# Reading the interface between a minibinder and an LXG toxin

The target is an LXG polymorphic toxin from Eubacteriales, an effector of the type VII secretion system, and the sequence here may be just one of its domains. The site is a long, mostly helical surface where aliphatic and aromatic side chains lie among polar ones, with a loop at one end.

Target sequence: MKLLPMGIGGDVHEGALCKRLHIYIDKTISQLEQIHTQVKNIQKSIEAIIALEDAFKGKTANSIRTFYQEVHMPFLLFLEGFIMN

The binder is a 93-residue miniprotein that meets this site with helix 2, helix 3 and the loop between them.

Starting binder sequence: NKELIKIIKKNLKELKKLLKSPSATKEQKEAVKELDYVVKKDEELDKFIEENEGDLSDKQKKIVDELESSIFELYIDIAKFLIKELKLQIILN

Predicted complex (target, then binder):
Amino acid sequence: MKLLPMGIGGDVHEGALCKRLHIYIDKTISQLEQIHTQVKNIQKSIEAIIALEDAFKGKTANSIRTFYQEVHMPFLLFLEGFIMN
Amino acid sequence: NKELIKIIKKNLKELKKLLKSPSATKEQKEAVKELDYVVKKDEELDKFIEENEGDLSDKQKKIVDELESSIFELYIDIAKFLIKELKLQIILN
Repeated sequence: MKLLPMGIGGDVHEGALCKRLHIYIDKTISQLEQIHTQVKNIQKSIEAIIALEDAFKGKTANSIRTFYQEVHMPFLLFLEGFIMN
Repeated sequence: NKELIKIIKKNLKELKKLLKSPSATKEQKEAVKELDYVVKKDEELDKFIEENEGDLSDKQKKIVDELESSIFELYIDIAKFLIKELKLQIILN
């Protein structure tokens, strides 16, 4: 009965697989850290635009401010929960 | 911004295909649902801004444009992360 070349591949492949898994995990962690930083920076930018009364005022600006508060901020908070867990 | 919107919509289409796999988790399905919603709402915002462009100063328009670009870049990065994760889950199963 022929088996897949798992025996030979398993021995050499196990060492290379561990190294590739480690690299994958490191890249994934770095990706998530970058995304988390982006989320925090964007939250700060939205909070800043919401707090701008003189430089960002008027009927249209207020509608945009409300949109960021009601749409993007809740999603960014959702993303923090998703990423951190 | 129109180019970024096109990219995110392409990635969302790919995500929706990948979610048909039984390997997709409840959390991944929820994340894609939420992402799809906010992208659709932001398209409504873009239309609103275009229709009311005369009411915004150049400075105000610049503030919004920069923020919108940053937001869509984040959403693209989220979508790409999810695509990578789902593809790996499908392969491992």

Every structure and every change in binding described here is a computational prediction, unconfirmed by measurement. In each trial, a script introduces mutations into the best binder so far, which we call the baseline, and the variant is compared with that baseline.

## The two helical faces

How do V38->L and D55->E affect the binder's recognition of the target? Recognition is predicted to suffer. Binder V38, in helix 2, lies against target V71 and F75, while leucine keeps only F75. Binder E30, A31 and L35 also lose contacts with target phenylalanines. In the loop, glutamate preserves the aspartate's hydrogen bond to target T60. The trouble may therefore lie in how helix 2 sits, and the starting design remains the baseline.

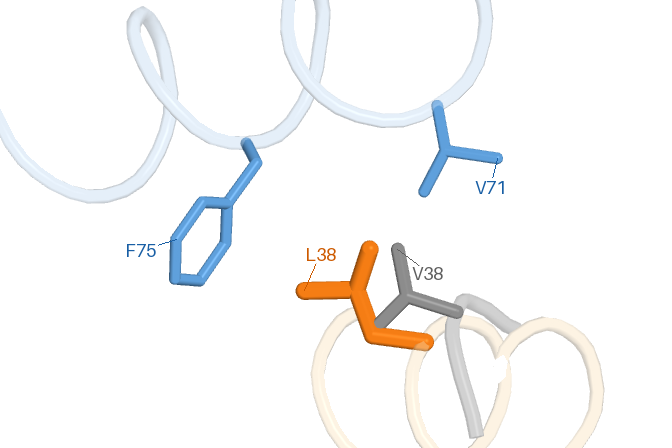
V38->L beside target V71 and F75, with the old side chain in gray, the new one in orange and target residues in blue. Here and below, any dashes link polar atoms that lie close in one sampled model; some don't hold up in repeat predictions, and the text doesn't count them.

Does the variant with V64->I, D77->N and I78->L hold the target more tightly? Seemingly yes, according to the prediction. All three sit in helix 3. Isoleucine meets target F56 and I64 as valine does, and its extra carbon may fill that nonpolar space better. Asparagine keeps the hydrogen bond to target Q38 but drops the one to Q34, and leucine keeps target L79 while leaving I35. We cannot credit any one mutation, and all three pass into the new baseline.

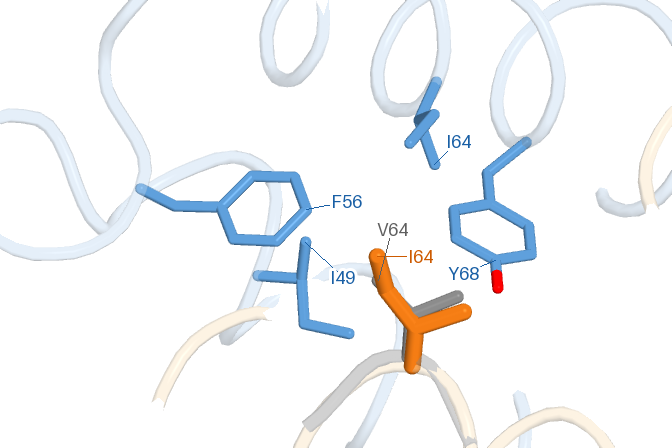
V64->I among target I49, F56, I64 and Y68.

Do L45->S and L67->I impair binding? Yes, predicted binding is impaired. Binder L45, in helix 2, rests against target I64, F67 and Y68, of which the small serine reaches only F67. In helix 3, isoleucine retains the leucine's contacts with target I46, I49 and Y68 and adds S45. The serine looks the likelier cause, though it is not tested alone. Neither mutation is kept.

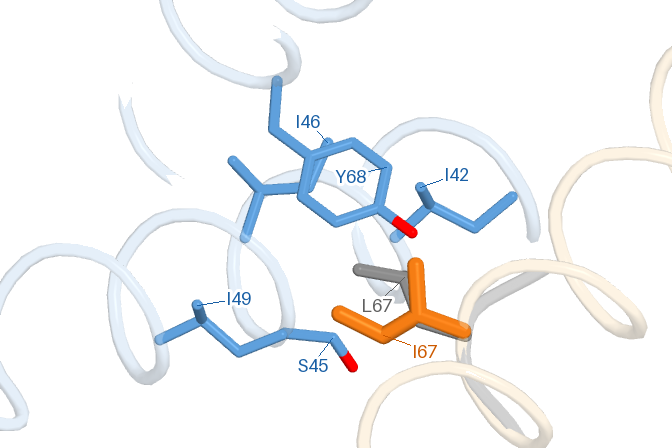
L67->I with target I42, S45, I46, I49 and Y68.

Are L45->H and K84->T an improvement? No, computed binding is neither better nor worse. Histidine keeps target I64 and F67 but loses Y68, so its ring may partly substitute for leucine. Late in helix 3, threonine touches target Y24 as lysine does and also reaches T28. The baseline stands.

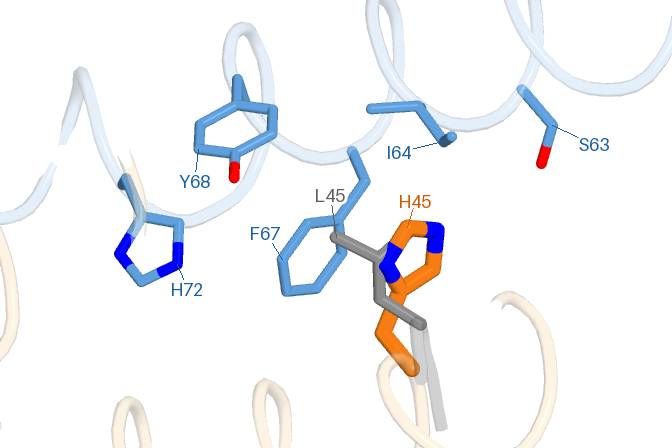
L45->H near target I64, F67, Y68 and H72.

What happens to recognition with E27->Q, L35->I and L78->N? It suffers in the prediction. Glutamine still meets target F82, and isoleucine settles against target F75, which binder L35 only grazes. Asparagine stays beside target L79, but a leucine offers its amide no side-chain hydrogen bond, a plausible cost. Binder L45 also slips from target I64 and Y68. We leave these mutations behind.

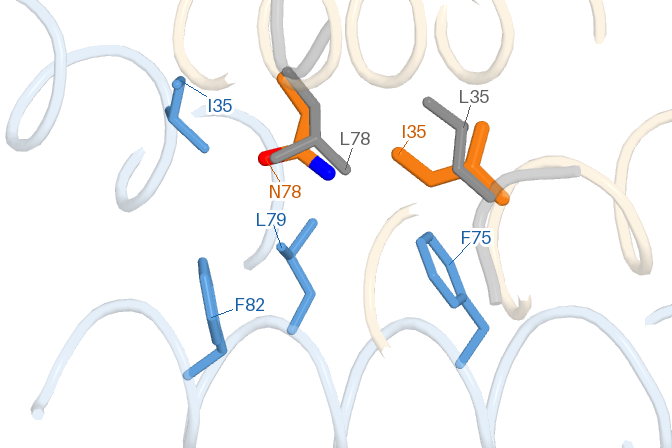
L78->N and L35->I with target I35, F75, L79 and F82.

## The binder's loop and the helix leading into it

Do L45->I and L56->E give a tighter hold? Seemingly not; the modelled grip loosens greatly. Binder L56, in the loop, covers target T60 and I64, while glutamate keeps only T60. Isoleucine gives up target Y68, and binder F48 and N52 lose target I64 and T60 respectively. A charge brought into this largely nonpolar cluster may be expensive, since it must shed water. The baseline is unchanged.

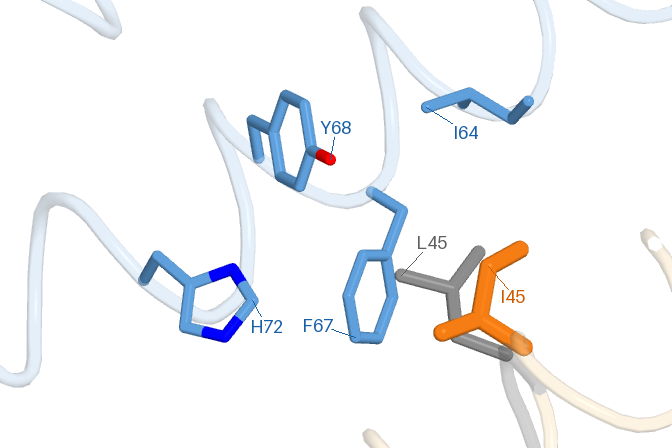
L45->I beside target I64, F67, Y68 and H72.

Is binding impaired by K41->L, L45->I and Q60->L? Yes, it is predicted to weaken. Binder Q60, early in helix 3, hydrogen bonds to the backbone of target A55 and K57. Leucine touches target F56 and A61, but its side chain cannot make those bonds. In helix 2, binder position 41 loses target F67, and position 45 loses target I64 and Y68. Any of these losses could matter, and the variant is dropped.

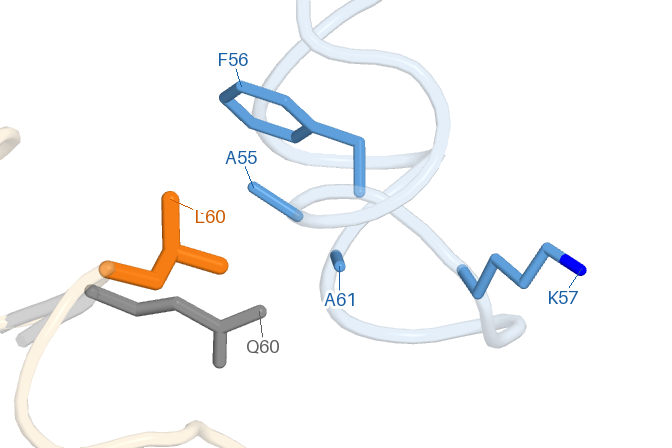
Q60->L with target A55, F56, K57 and A61.

Does the variant with L45->N and D55->E bind better? No, it is expected to bind about as well. Asparagine touches only target F67, and glutamate keeps a hydrogen bond to target T60 while losing the one to its backbone. Notice that serine at binder position 45 has the same reduced reach in a variant that fares worse, so those lost contacts alone cannot explain the outcomes. We keep the baseline.

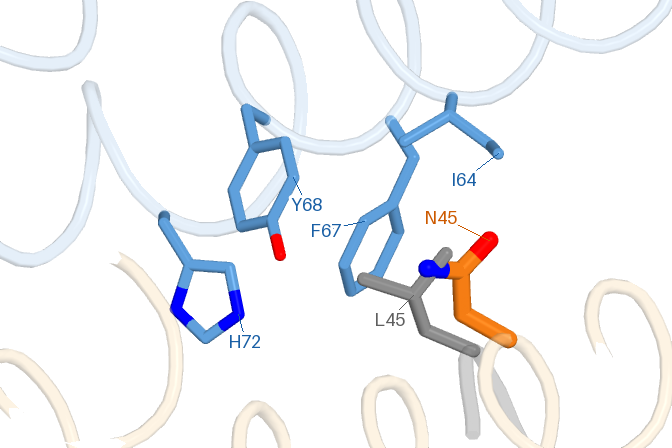
L45->N near target I64, F67, Y68 and H72.

## The middle of the site, around target F75 and I42

What do N52->A, S70->N and Y75->E do to recognition? Predicted recognition looks essentially the same. Alanine still meets target T60, and asparagine still meets target I42. Binder Y75, in helix 3, hydrogen bonds to target H72 and leans on F75, whereas glutamate merely brushes that phenylalanine. The tyrosine's contacts thus appear dispensable, though nothing is carried forward.

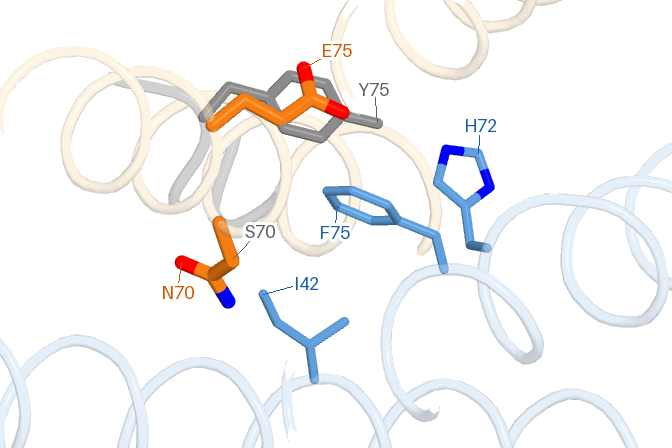
Y75->E and S70->N with target I42, H72 and F75.

Does the binder hold on more tightly with L35->P and Y75->W? Seemingly not; its predicted grip is far looser. Both original residues lie by target F75, but the variant cannot be placed reliably on the target, so we have no new contacts to read. Proline lacks the backbone NH that a helix relies on and may disrupt helix 2, while tryptophan may crowd the interface. Both are discarded.

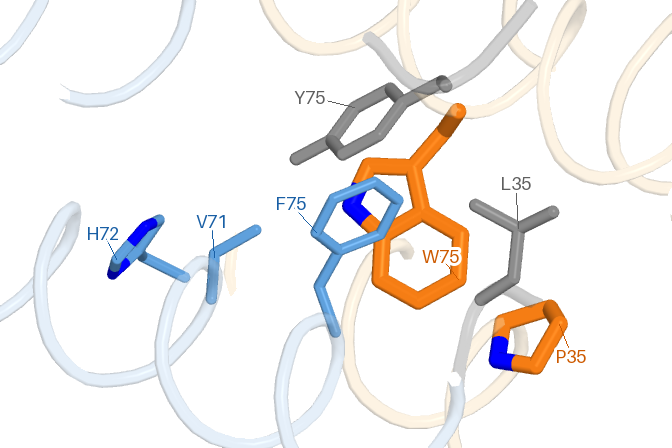
Y75->W and L35->P with target V71, H72 and F75.

Do L35->D and S70->N harm binding? No, computed binding is left intact. Aspartate, like leucine, only skims target F75, and asparagine again keeps the serine's contact with target I42. Since binder position 35 accepts even a charge, simply losing its leucine is unlikely to explain the previous trial. The baseline stays.

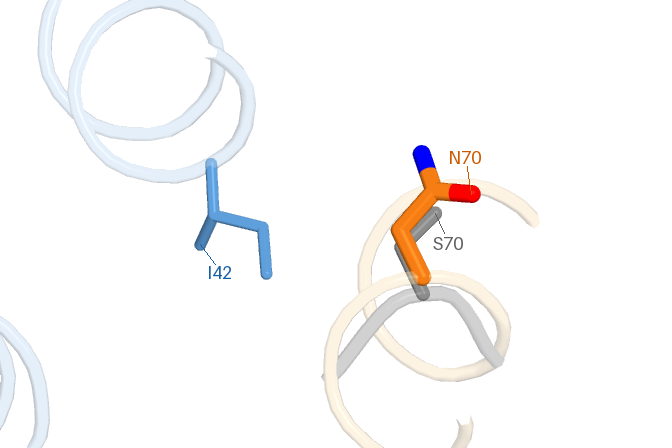
S70->N beside target I42.

Do L56->Q and L67->I amount to an improvement? No, predicted binding is neither better nor worse, and neither is adopted. Isoleucine again adds target S45. Glutamine keeps target T60 and loses I64, just as glutamate does at this loop position. The contrast suggests that charge matters more here than the lost contact, although the accompanying mutations differ.

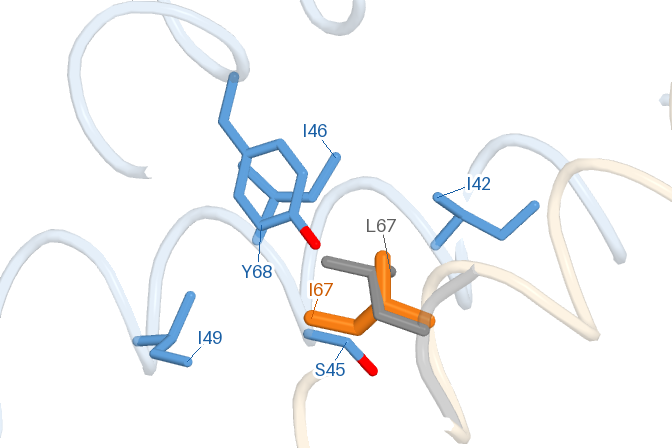
L67->I among target I42, S45, I46, I49 and Y68.

## The target's phenylalanine patch and the length of binder helix 3

How does recognition respond to A31->G and N52->D? It suffers badly in the prediction. Binder A31, in helix 2, nestles against target F78 and F82, whereas glycine makes no lasting contact, and binder E30 and E34 lose target F78 too. Glycine removes a methyl group and tends to loosen helices, which could unseat this stretch. At the helix's other end, aspartate scarcely reaches target T60, the asparagine's partner, and may share the blame. Neither is retained.

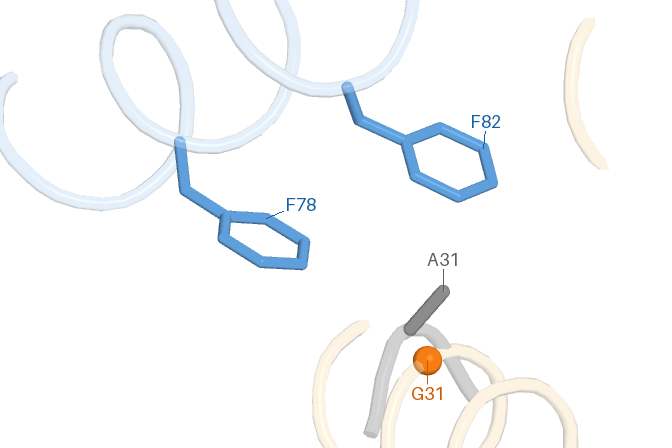
A31->G opposite target F78 and F82.

Is the hold tighter with L45->D, E68->V and L78->M? Seemingly not; the computed grip loosens sharply. Aspartate loses target I64 and Y68 and puts a charge beside F67. Valine removes the hydrogen bond from binder E68 to target Y68. Methionine extends beyond target L79 to I35 and F82, but wider contact at one position does not ensure a better design. The baseline holds.

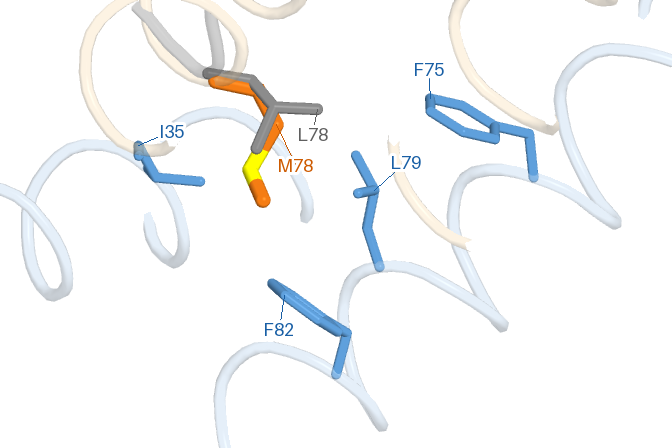
L78->M with target I35, F75, L79 and F82.

Do K41->W, Q60->L and S70->F impair binding? Yes, modelled binding is impaired. The new aromatic rings find no new partners: tryptophan stays with target F67 and V71, and phenylalanine with target I42. Leucine again forfeits the bonds to the target loop's backbone, and binder I64 again loses target F56. That repetition points toward a role for binder Q60 without isolating it. We set the variant aside.

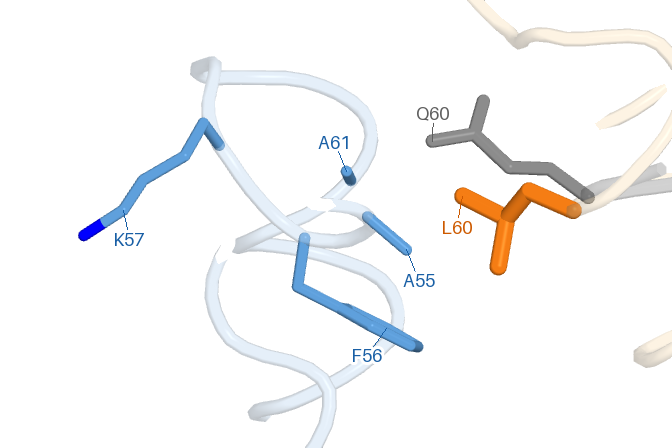
Q60->L beside target A55, F56, K57 and A61.

Is the variant with L45->D, N77->I and F81->N an improvement? No, it is a predicted regression. Aspartate once more touches only target F67. Isoleucine trades the hydrogen bond to target Q38 for contact with I35. Binder F81 spreads over target Q31, L32 and I35, and the smaller asparagine loses L32. Polar groups on these greasy surfaces may account for the decline, and the baseline remains.

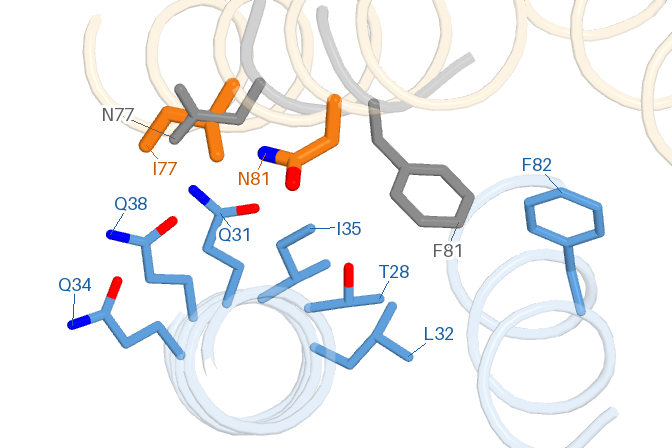
F81->N and N77->I with target Q31, L32, I35 and Q38.

What is the effect of A31->I, Y75->H and L78->F on recognition? As computed, it looks essentially the same. Isoleucine preserves the alanine's contacts with target F78 and F82. Phenylalanine adds target I35, F82 and I83 to the leucine's contact with L79, while histidine loses the tyrosine's hydrogen bond and only grazes target H72 and F75. Gains and losses may cancel, or each may be small. None is taken forward.

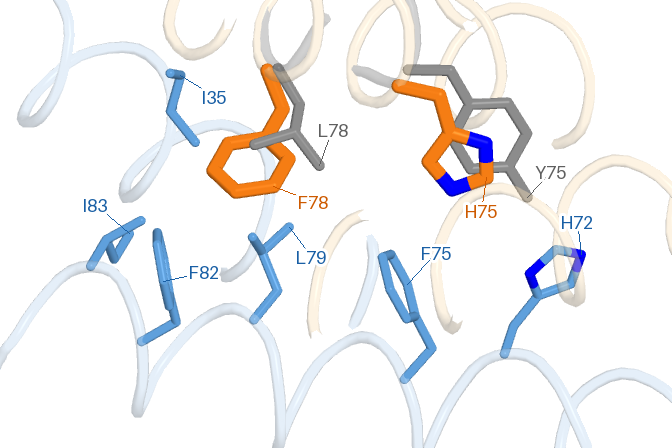
L78->F and Y75->H with target I35, H72, F75, L79, F82 and I83.

Do I63->V, I64->M and L74->W tighten the binder's hold? Seemingly not; the expected grip is much weaker. In the baseline, binder I63 meets target I49, binder I64 meets target F56 and I64, and binder L74 sits among target Q38, V39, I42 and L79. Tryptophan may be too large for that space, but with no trustworthy model of the bound variant this remains a guess. All three are dropped.

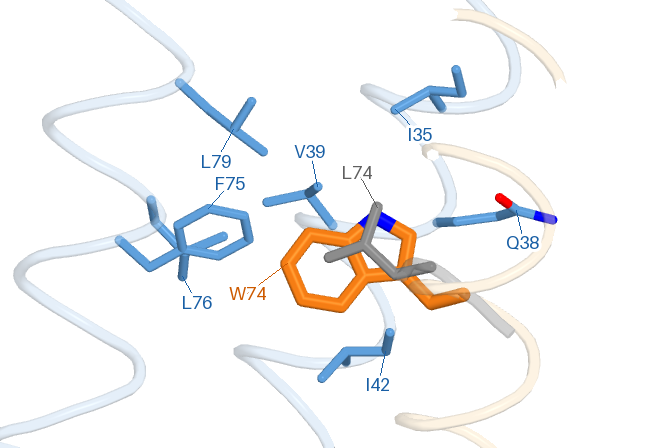
L74->W among target Q38, V39, I42 and L79.

Do A31->V and L35->F impair binding? No, they are predicted to improve it. Valine presents more nonpolar surface than alanine to the same target residues, F78 and F82. Phenylalanine rests against target F75, which leucine hardly reaches. Binder I63 gains target F56, while binder Y75 lets go of target H72 and F75. Fuller coverage of the aromatic patch is a reasonable explanation, with the credit going to the pair, and both join the baseline.

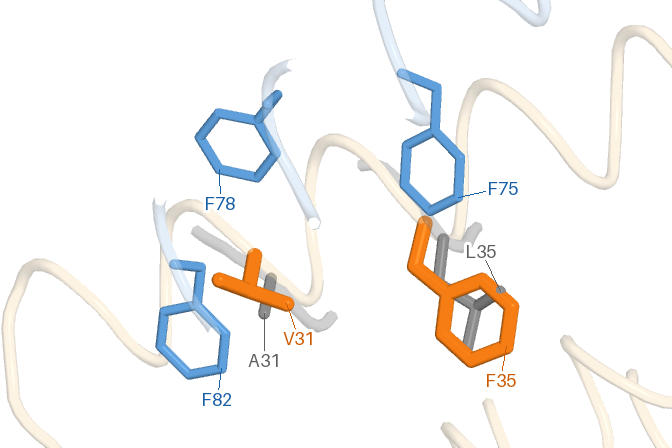
A31->V and L35->F facing target F75, F78 and F82.

## The interface as a whole

The best design combines A31->V, L35->F, V64->I, D77->N and I78->L. It is predicted to bind far better than the starting design, and its interface is modelled with confidence.

Final binder sequence: NKELIKIIKKNLKELKKLLKSPSATKEQKEVVKEFDYVVKKDEELDKFIEENEGDLSDKQKKIIDELESSIFELYINLAKFLIKELKLQIILN

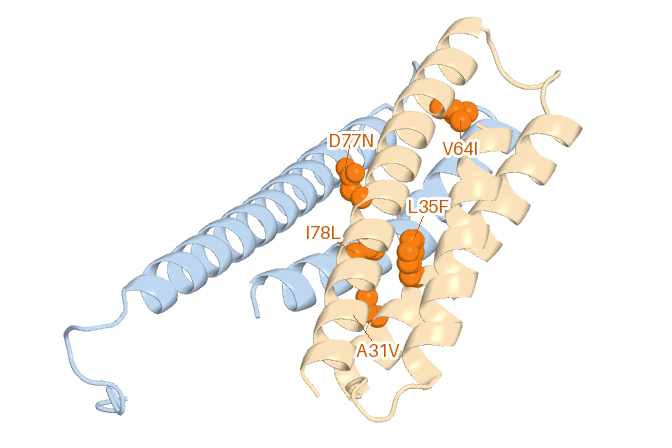
The final complex, with the target in pale blue, the binder in pale orange and side chains that differ from the start as orange spheres.

So what does this target want? The predictions favor a long nonpolar face with well-placed hydrogen bonds, although every lesson comes from mutations made in groups. On helix 2, they favor binder V31 and F35, a compact aliphatic side chain and an aromatic ring, over target F75, F78 and F82. On helix 3, they favor aliphatic residues at binder positions 63, 64, 67, 74 and 78, followed by a ring at 81.

Among polar contacts, the favored design keeps binder Q60 bonded to the target loop's backbone, binder D55 to target T60, binder N77 to target Q38, and the never-varied binder D42 to target H72. Binder position 45 keeps leucine, though histidine and asparagine appear tolerated, and positions 70, 75 and 84 also allow some variation.

The predictions argue against glycine or proline where helix 2 crosses the aromatic patch, negative charge at binder positions 45 and 56, and leucine in place of binder Q60. More tentatively, they disfavor tryptophan at binder positions 74 and 75 and asparagine at 78 and 81.